# Mutating a minibinder against a bacterial heme-binding protein

The starting design is a helical minibinder of 63 residues that rests against a bacterial heme-binding protein, mainly through its third and fourth helices.

Target: MKTTLGSGVKQSVRTLATITLFSIFGFSHSAHAEDKPTTPAATPQLTLELAQKIAMSTLQQCRQEGYAVSVAVVDRSGLLITQVRNPAAGPHTIGSSLGKAFTSASMGQPTARLANAIAENPALNGMRDMDSRMVILAGGLPIVIDGQRVGGIGVGGAPGGNLDEACAMHGLQQIGAK

Starting design: PDEILERLGLDPDELDADDWREVIEYVLEENPKFSPKDIEAVMDIVKDMDVEPLAFFFRGFFR

Predicted starting complex, target first:
Amino acid sequence: MKTTLGSGVKQSVRTLATITLFSIFGFSHSAHAEDKPTTPAATPQLTLELAQKIAMSTLQQCRQEGYAVSVAVVDRSGLLITQVRNPAAGPHTIGSSLGKAFTSASMGQPTARLANAIAENPALNGMRDMDSRMVILAGGLPIVIDGQRVGGIGVGGAPGGNLDEACAMHGLQQIGAK
Amino acid sequence: PDEILERLGLDPDELDADDWREVIEYVLEENPKFSPKDIEAVMDIVKDMDVEPLAFFFRGFFR
Repeated sequence: MKTTLGSGVKQSVRTLATITLFSIFGFSHSAHAEDKPTTPAATPQLTLELAQKIAMSTLQQCRQEGYAVSVAVVDRSGLLITQVRNPAAGPHTIGSSLGKAFTSASMGQPTARLANAIAENPALNGMRDMDSRMVILAGGLPIVIDGQRVGGIGVGGAPGGNLDEACAMHGLQQIGAK
Repeated sequence: PDEILERLGLDPDELDADDWREVIEYVLEENPKFSPKDIEAVMDIVKDMDVEPLAFFFRGFFR
């Protein structure tokens, strides 16, 4: 089995750079006459009410399991919509839940996957420093509604990030999200 | 990172997801500190990313 994907991509990038330059200069395209809706279909939005429902369902699930957590929900840009904290959760969980939410929203992946990738290959450790808001610890999930990423959720305070993530998954399932 | 795109003659607003992955791999291959195994690991992380996460990754990872 060949592991030459890098070599093929390298050649494609150099070819693509030439093509992209032509596309930039040749951006006089024939308008493809397409029927567009006069009113675009609404893109799914992570409303305050939906974010609060997700956050509270997540917190309540963790409470049922015996864990005191903070839960943060951010929009697609990683900006905080709502955060709830069980008063018994440690104060550090405010920052960690927010950072996990930001990370999963921005990277489009569970933070556990990113953490595992770093553990398997330390050369990826620089991902932790890409943005000061990132927290690459398990317990963050992207929020996907109707196939579109609309934000992220982060949980901190369970005795393992996999347990934080399980609570978050439960909260997403309550609203039909993934 | 913007300097890299300018040197390659690329407009970041016109790159699709496959374009971003090719640029990321190119920059990795130009840096001798990344082994082929390291490059494979990065490419696995970015393989399913959409354009926005890819742009975020490129700008953050190669600062």

The binder's third helix lies along target L114, A117, N121 and L124. Its fourth covers a patch rich in methionine, including target M107, M127 and M130, with charged residues at the rim. All structures here, and all judgments of whether binding rises, falls or holds, are computed rather than measured.

1. The first design changes F to Y at position 34, a loop site with no steady target contact. True or false: it would outperform the starting design. True, it is predicted to bind better and becomes the running best. The tyrosine makes no steady contact either, so the contacts don't explain the gain.

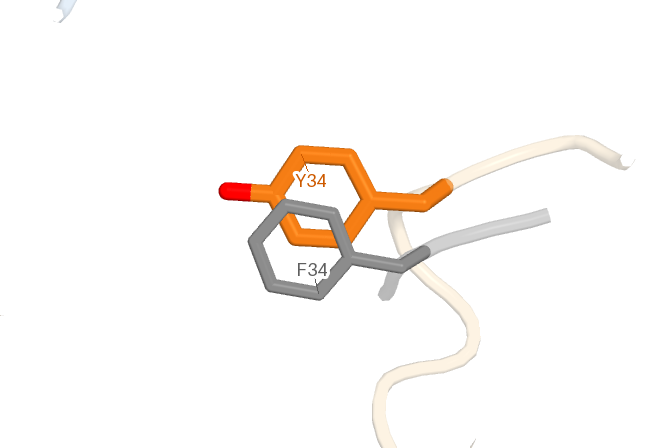
F to Y at position 34, with the old side chain gray and the new one orange; target residues, blue in close-ups, are too distant to appear here. In every panel, a dashed line is a polar contact in that particular model; a bond that most other predictions lack is treated as absent in the text.

2. How would binding shift with V to M at position 23, K to R at 37 and F to Y at 57? The valine rests on target V13, the lysine grazes target N121, and the phenylalanine lies against target M107, M127 and M130. Predicted binding weakens sharply, and no reliable pose emerges. A hydroxyl may be unwelcome among the methionines, but any of the mutations could be responsible.

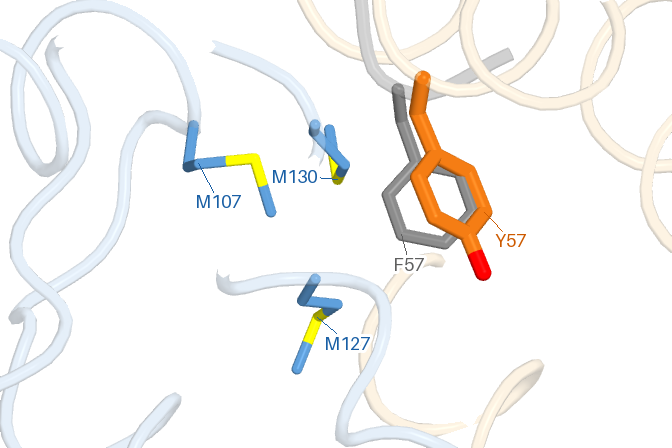
F to Y at position 57, overlaid on the earlier pose, with target M107, M127 and M130.

3. What's the verdict on E to Q at position 30, a second-helix site with no lasting target contact? Unfavorable: computed binding is weaker. The glutamine also finds no partner, and the binder shifts. Losing a negative charge may matter at a distance, but no direct contact accounts for the result.

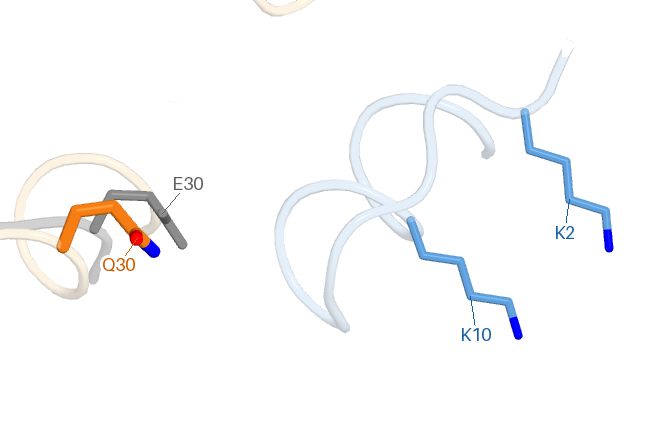
E to Q at position 30, with target K2 and K10.

4. Next is E to D at position 52, where the glutamate forms salt bridges with target R76 and R149. True or false: this would beat the running best. False, it is predicted to do far worse, and the binder cannot be placed confidently. Aspartate keeps the charge but is one carbon shorter, so reach probably matters.

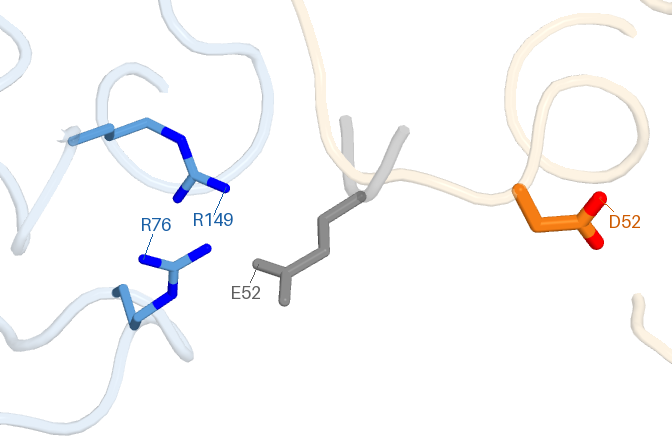
E to D at position 52, overlaid on the earlier pose, with target R76 and R149.

5. How would binding respond to E to W at position 52, replacing that same partner of target R76 and R149? It is expected to weaken. The tryptophan leans on target S106, the salt bridges disappear, and the pose moves, parting binder P53 from target M107. A large neutral ring seems a poor substitute for an acid beside arginines.

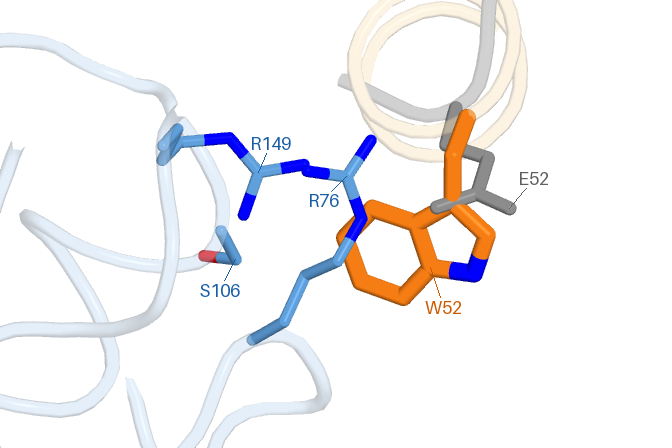
E to W at position 52, with target R76, S106 and R149.

6. What's the call on F to D at position 56, whose ring nestles among target F102, S106, M107, M130, D131 and M134? Strongly unfavorable: modelled binding is much weaker, with no dependable pose. The mutation likely empties a largely hydrophobic pocket while bringing a negative charge near target D131.

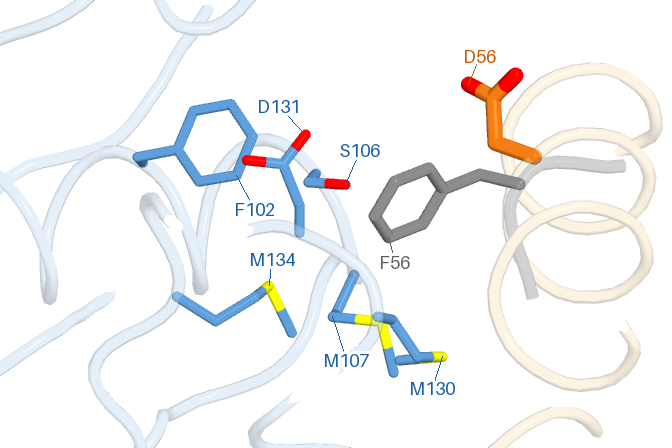
F to D at position 56, with target F102, S106, M107, M130, D131 and M134.

7. Consider G to M at position 60, where the glycine just brushes target M130. True or false: it would improve on the running best. False, it falls far behind in the prediction. The methionine does settle against target M130, but the pose shifts and binder D38 loses its hydrogen bond to target N121. The added bulk may push the binder out of place.

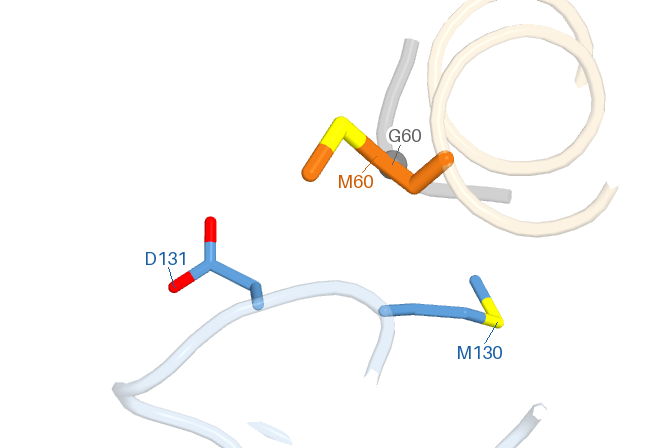
G to M at position 60, with target M130 and D131.

8. How would binding move with E to D at position 22, V to T at 27 and R to K at 63? In the running best, the glutamate skims target V9 and V13, the valine has no steady target partner, and the arginine grazes target D129 and M130. Binding is predicted to strengthen, and all three mutations join Y34 in the new running best. Binder D22 and T27 make no lasting contact, while K63 hydrogen-bonds to the backbone of target D129 and M130 and rests against M130. That closer fit is a plausible cause, though the lysine is not tested alone.

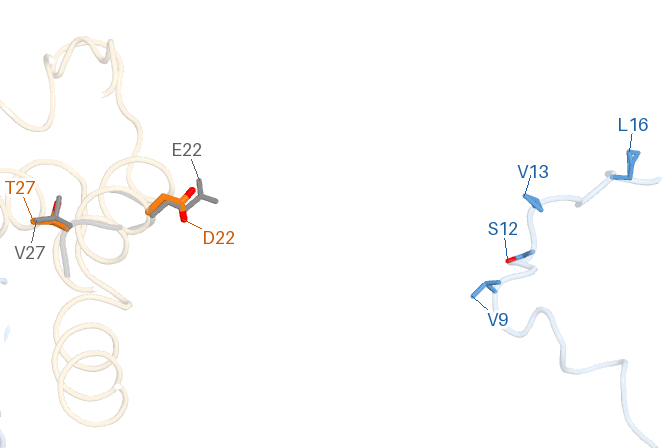
E to D at position 22 and V to T at 27, with target V9, S12, V13 and L16.

9. What's the verdict on V to I at position 42, which sits against target L124? Indifferent: predicted binding hardly changes, so the valine stays. Isoleucine meets the same leucine, and its extra carbon apparently adds little.

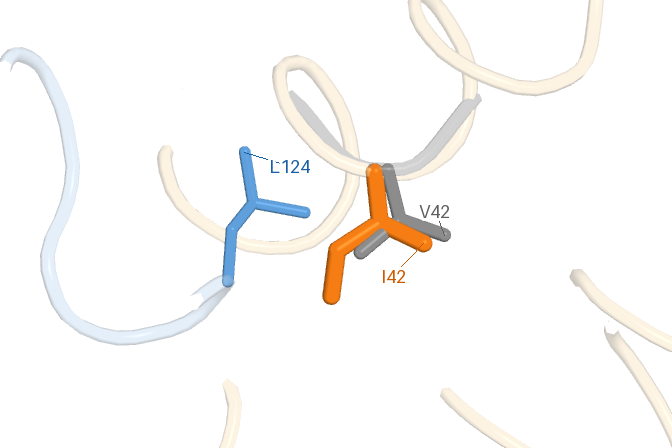
V to I at position 42, with target L124 and the old binder overlaid on the new pose.

10. This design combines Y to V at position 34, K to N at 37 and M to Y at 49. The first two sites lightly touch target A123 and N121 respectively, and the methionine lies on target M107. True or false: it would outperform the running best. False, computed binding is far weaker and the pose is uncertain. A rigid tyrosine may fit badly where methionine could bend, but the three effects cannot be separated.

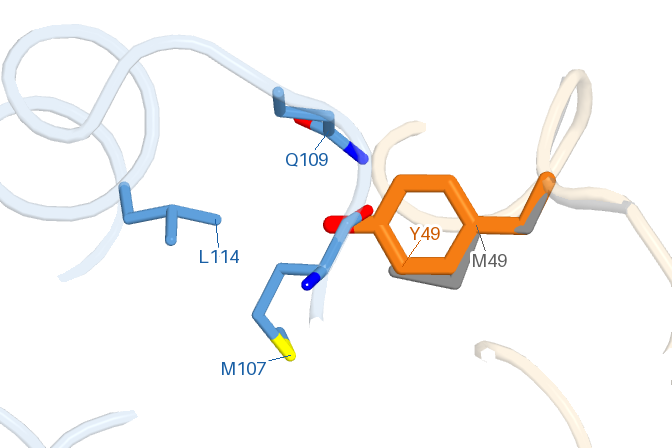
M to Y at position 49, overlaid on the earlier pose, with target M107, Q109 and L114.

11. How would the current running best take E to D at position 52, where the glutamate still pairs with target R76 and R149? Binding is again predicted to weaken, though less severely. The binder shifts, and the aspartate only just reaches target R149, forming neither salt bridge. This supports the idea that the site needs length as well as charge.

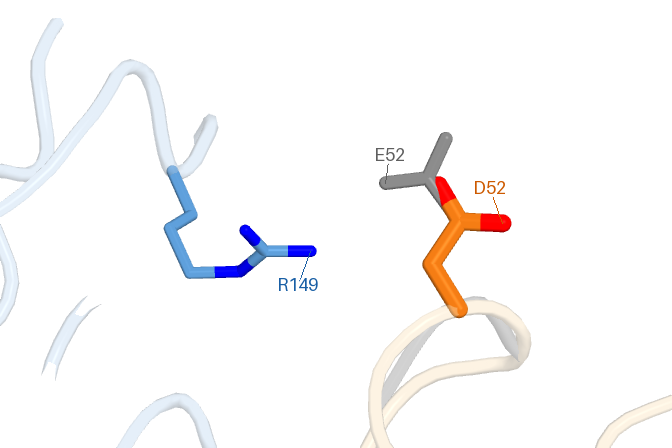
E to D at position 52, with target R149 and the old binder overlaid on the new pose.

12. What's the call on P to Q at position 53, G to S at 60 and K to R at 63? The proline rests on target M107 and R149, the glycine brushes target M130, and the lysine holds the backbone of target D129 and M130. Indifferent: modelled binding is about level, and the running best stands. The glutamine hydrogen-bonds to target R149 and the A105 backbone, the serine meets target M130, and the arginine keeps only the bond to target D129. The pose also moves, separating binder D38 from target N121, so gains and losses may cancel.

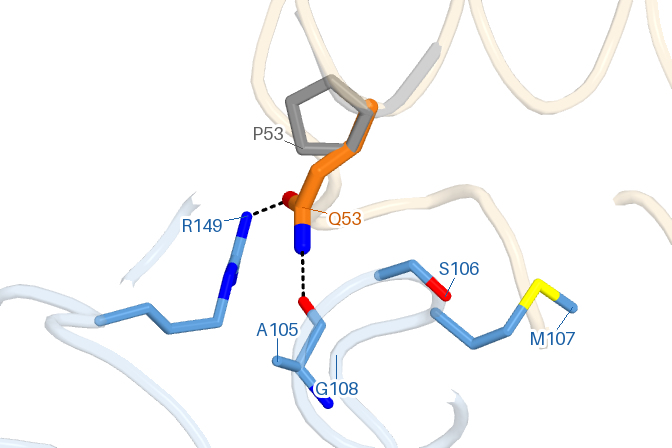
P to Q at position 53, with target A105, S106, M107, G108 and R149 in the new pose.

13. Now take G to K at position 60, the glycine at the edge of target M130. True or false: it would bind more tightly. False, it is expected to underperform. The lysine lies against target M130 and forms a salt bridge with target D131, yet the binder shifts. As with methionine, a long side chain here seems to cost more than its contacts return.

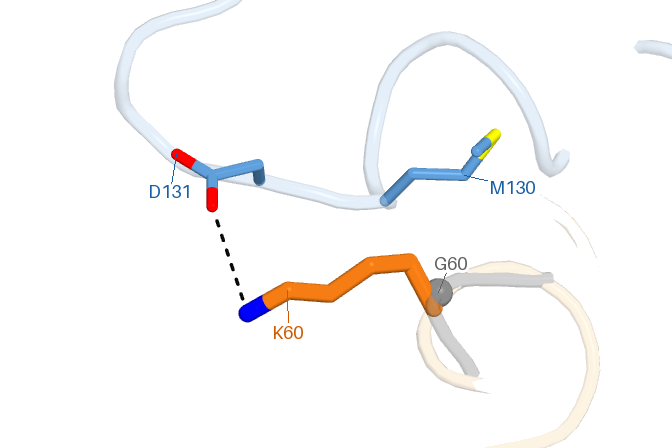
G to K at position 60, with target M130 and D131 in the new pose.

14. How would binding shift with Y to F at position 34, D to E at 38 and K to I at 63? The tyrosine skims target A123, the aspartate touches that alanine and hydrogen-bonds to target N121, and the lysine bonds to the backbone of target D129 and M130. Predicted binding drops steeply, leaving no trustworthy pose. Isoleucine's side chain cannot hydrogen-bond, glutamate may overshoot, and phenylalanine reverses an earlier gain, so each could contribute.

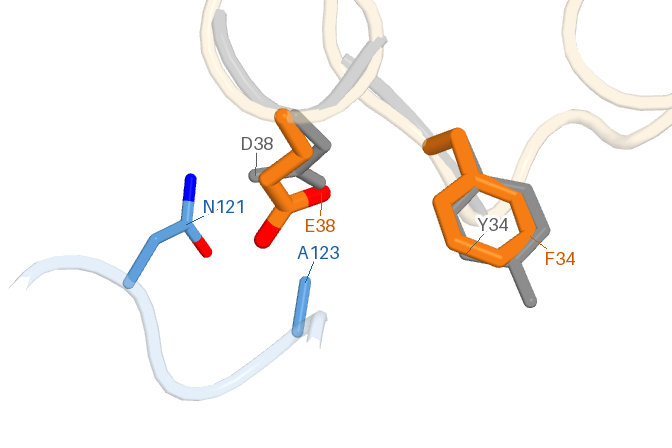
D to E at position 38 and Y to F at 34, overlaid on the earlier pose, with target N121 and A123.

15. What's the verdict on K to L at position 37, V to L at 42 and P to L at 53? The lysine grazes target N121, the valine meets target L124, and the proline sits on target M107 and R149. Indifferent: no real change is predicted, and none is kept. The first two leucines preserve the old contacts, while the third lies against target S106 and R149. These sites appear fairly tolerant, although opposing effects could be hidden.

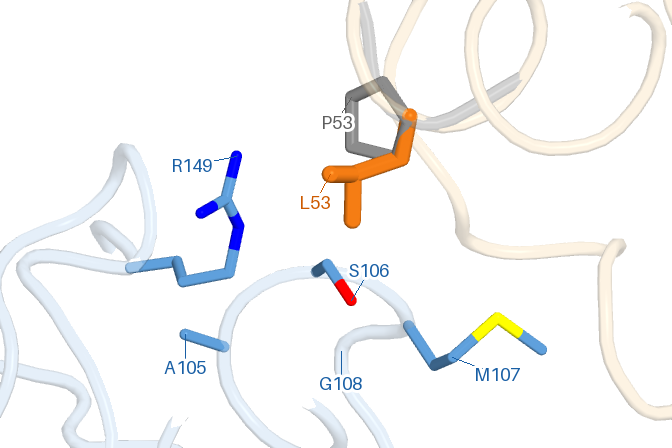
P to L at position 53, with target A105, S106, M107, G108 and R149 in the new pose.

16. M to V at position 49 replaces the loop methionine lying on target M107. True or false: this would beat the running best. False, its computed binding is weaker. Valine only skims target M107, G108 and Q109, although binder P53 gains contact with target G108. The short, branched side chain probably lacks the reach to fit snugly.

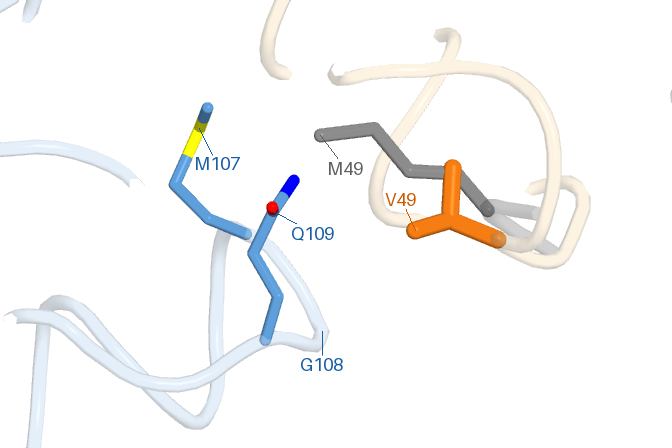
M to V at position 49, with target M107, G108 and Q109 in the new pose.

17. How would binding respond to F to M at position 57, whose ring spans target M107, M127 and M130? It is predicted to weaken greatly. The methionine retains only target M107, and as the pose shifts, binder I45 loses target L114 and binder F56 loses target M130. Being hydrophobic is apparently not enough, as the broad ring may also keep its neighbors seated.

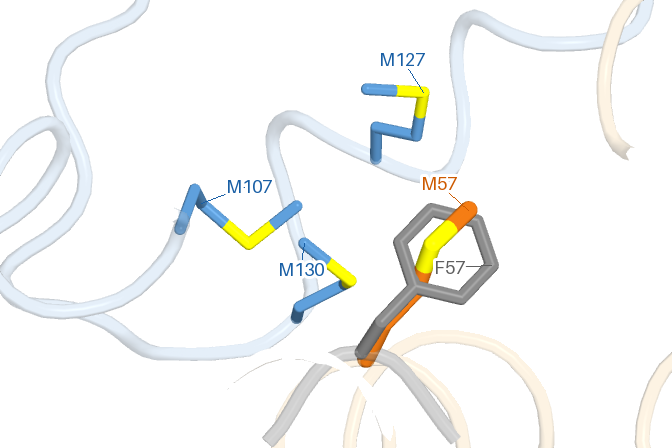
F to M at position 57, with target M107, M127 and M130 in the new pose.

The best overall is design 8, which carries F to Y at position 34, E to D at 22, V to T at 27 and R to K at 63. It is predicted to bind far better than the start, with a confidently modelled interface.

Final design: PDEILERLGLDPDELDADDWRDVIEYTLEENPKYSPKDIEAVMDIVKDMDVEPLAFFFRGFFK

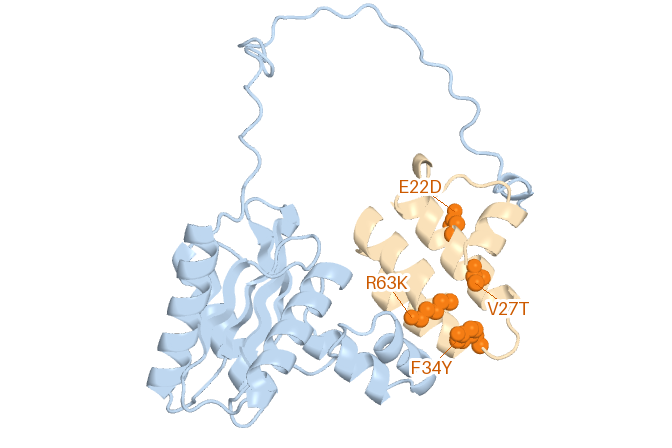
The final complex, with the target pale blue, the binder pale orange and side chains that differ from the start as orange spheres.

For this target, the predictions favor a hydrophobic fourth helix over the methionine patch, with phenylalanine at binder positions 56 and 57 and a long, flexible methionine nearby at 49. Binder F61, A41 and I45 extend the contact surface, though none is varied here. At the rim, the favored design has glutamate at 52 reaching target R76 and R149, aspartate at 38 bonding to target N121, and lysine at 63 holding the target backbone; the last two are only tested alongside other mutations. Tyrosine is preferred to phenylalanine at 34 for unclear reasons, while 42 appears to accept valine, isoleucine or leucine and 53 seems adaptable.

The predictions argue against shortening the acid at binder position 52 or trading it for a bulky ring, putting an acid at 56, giving up the ring at 57, shrinking 49, or placing a long side chain at 60, even one that makes new contacts.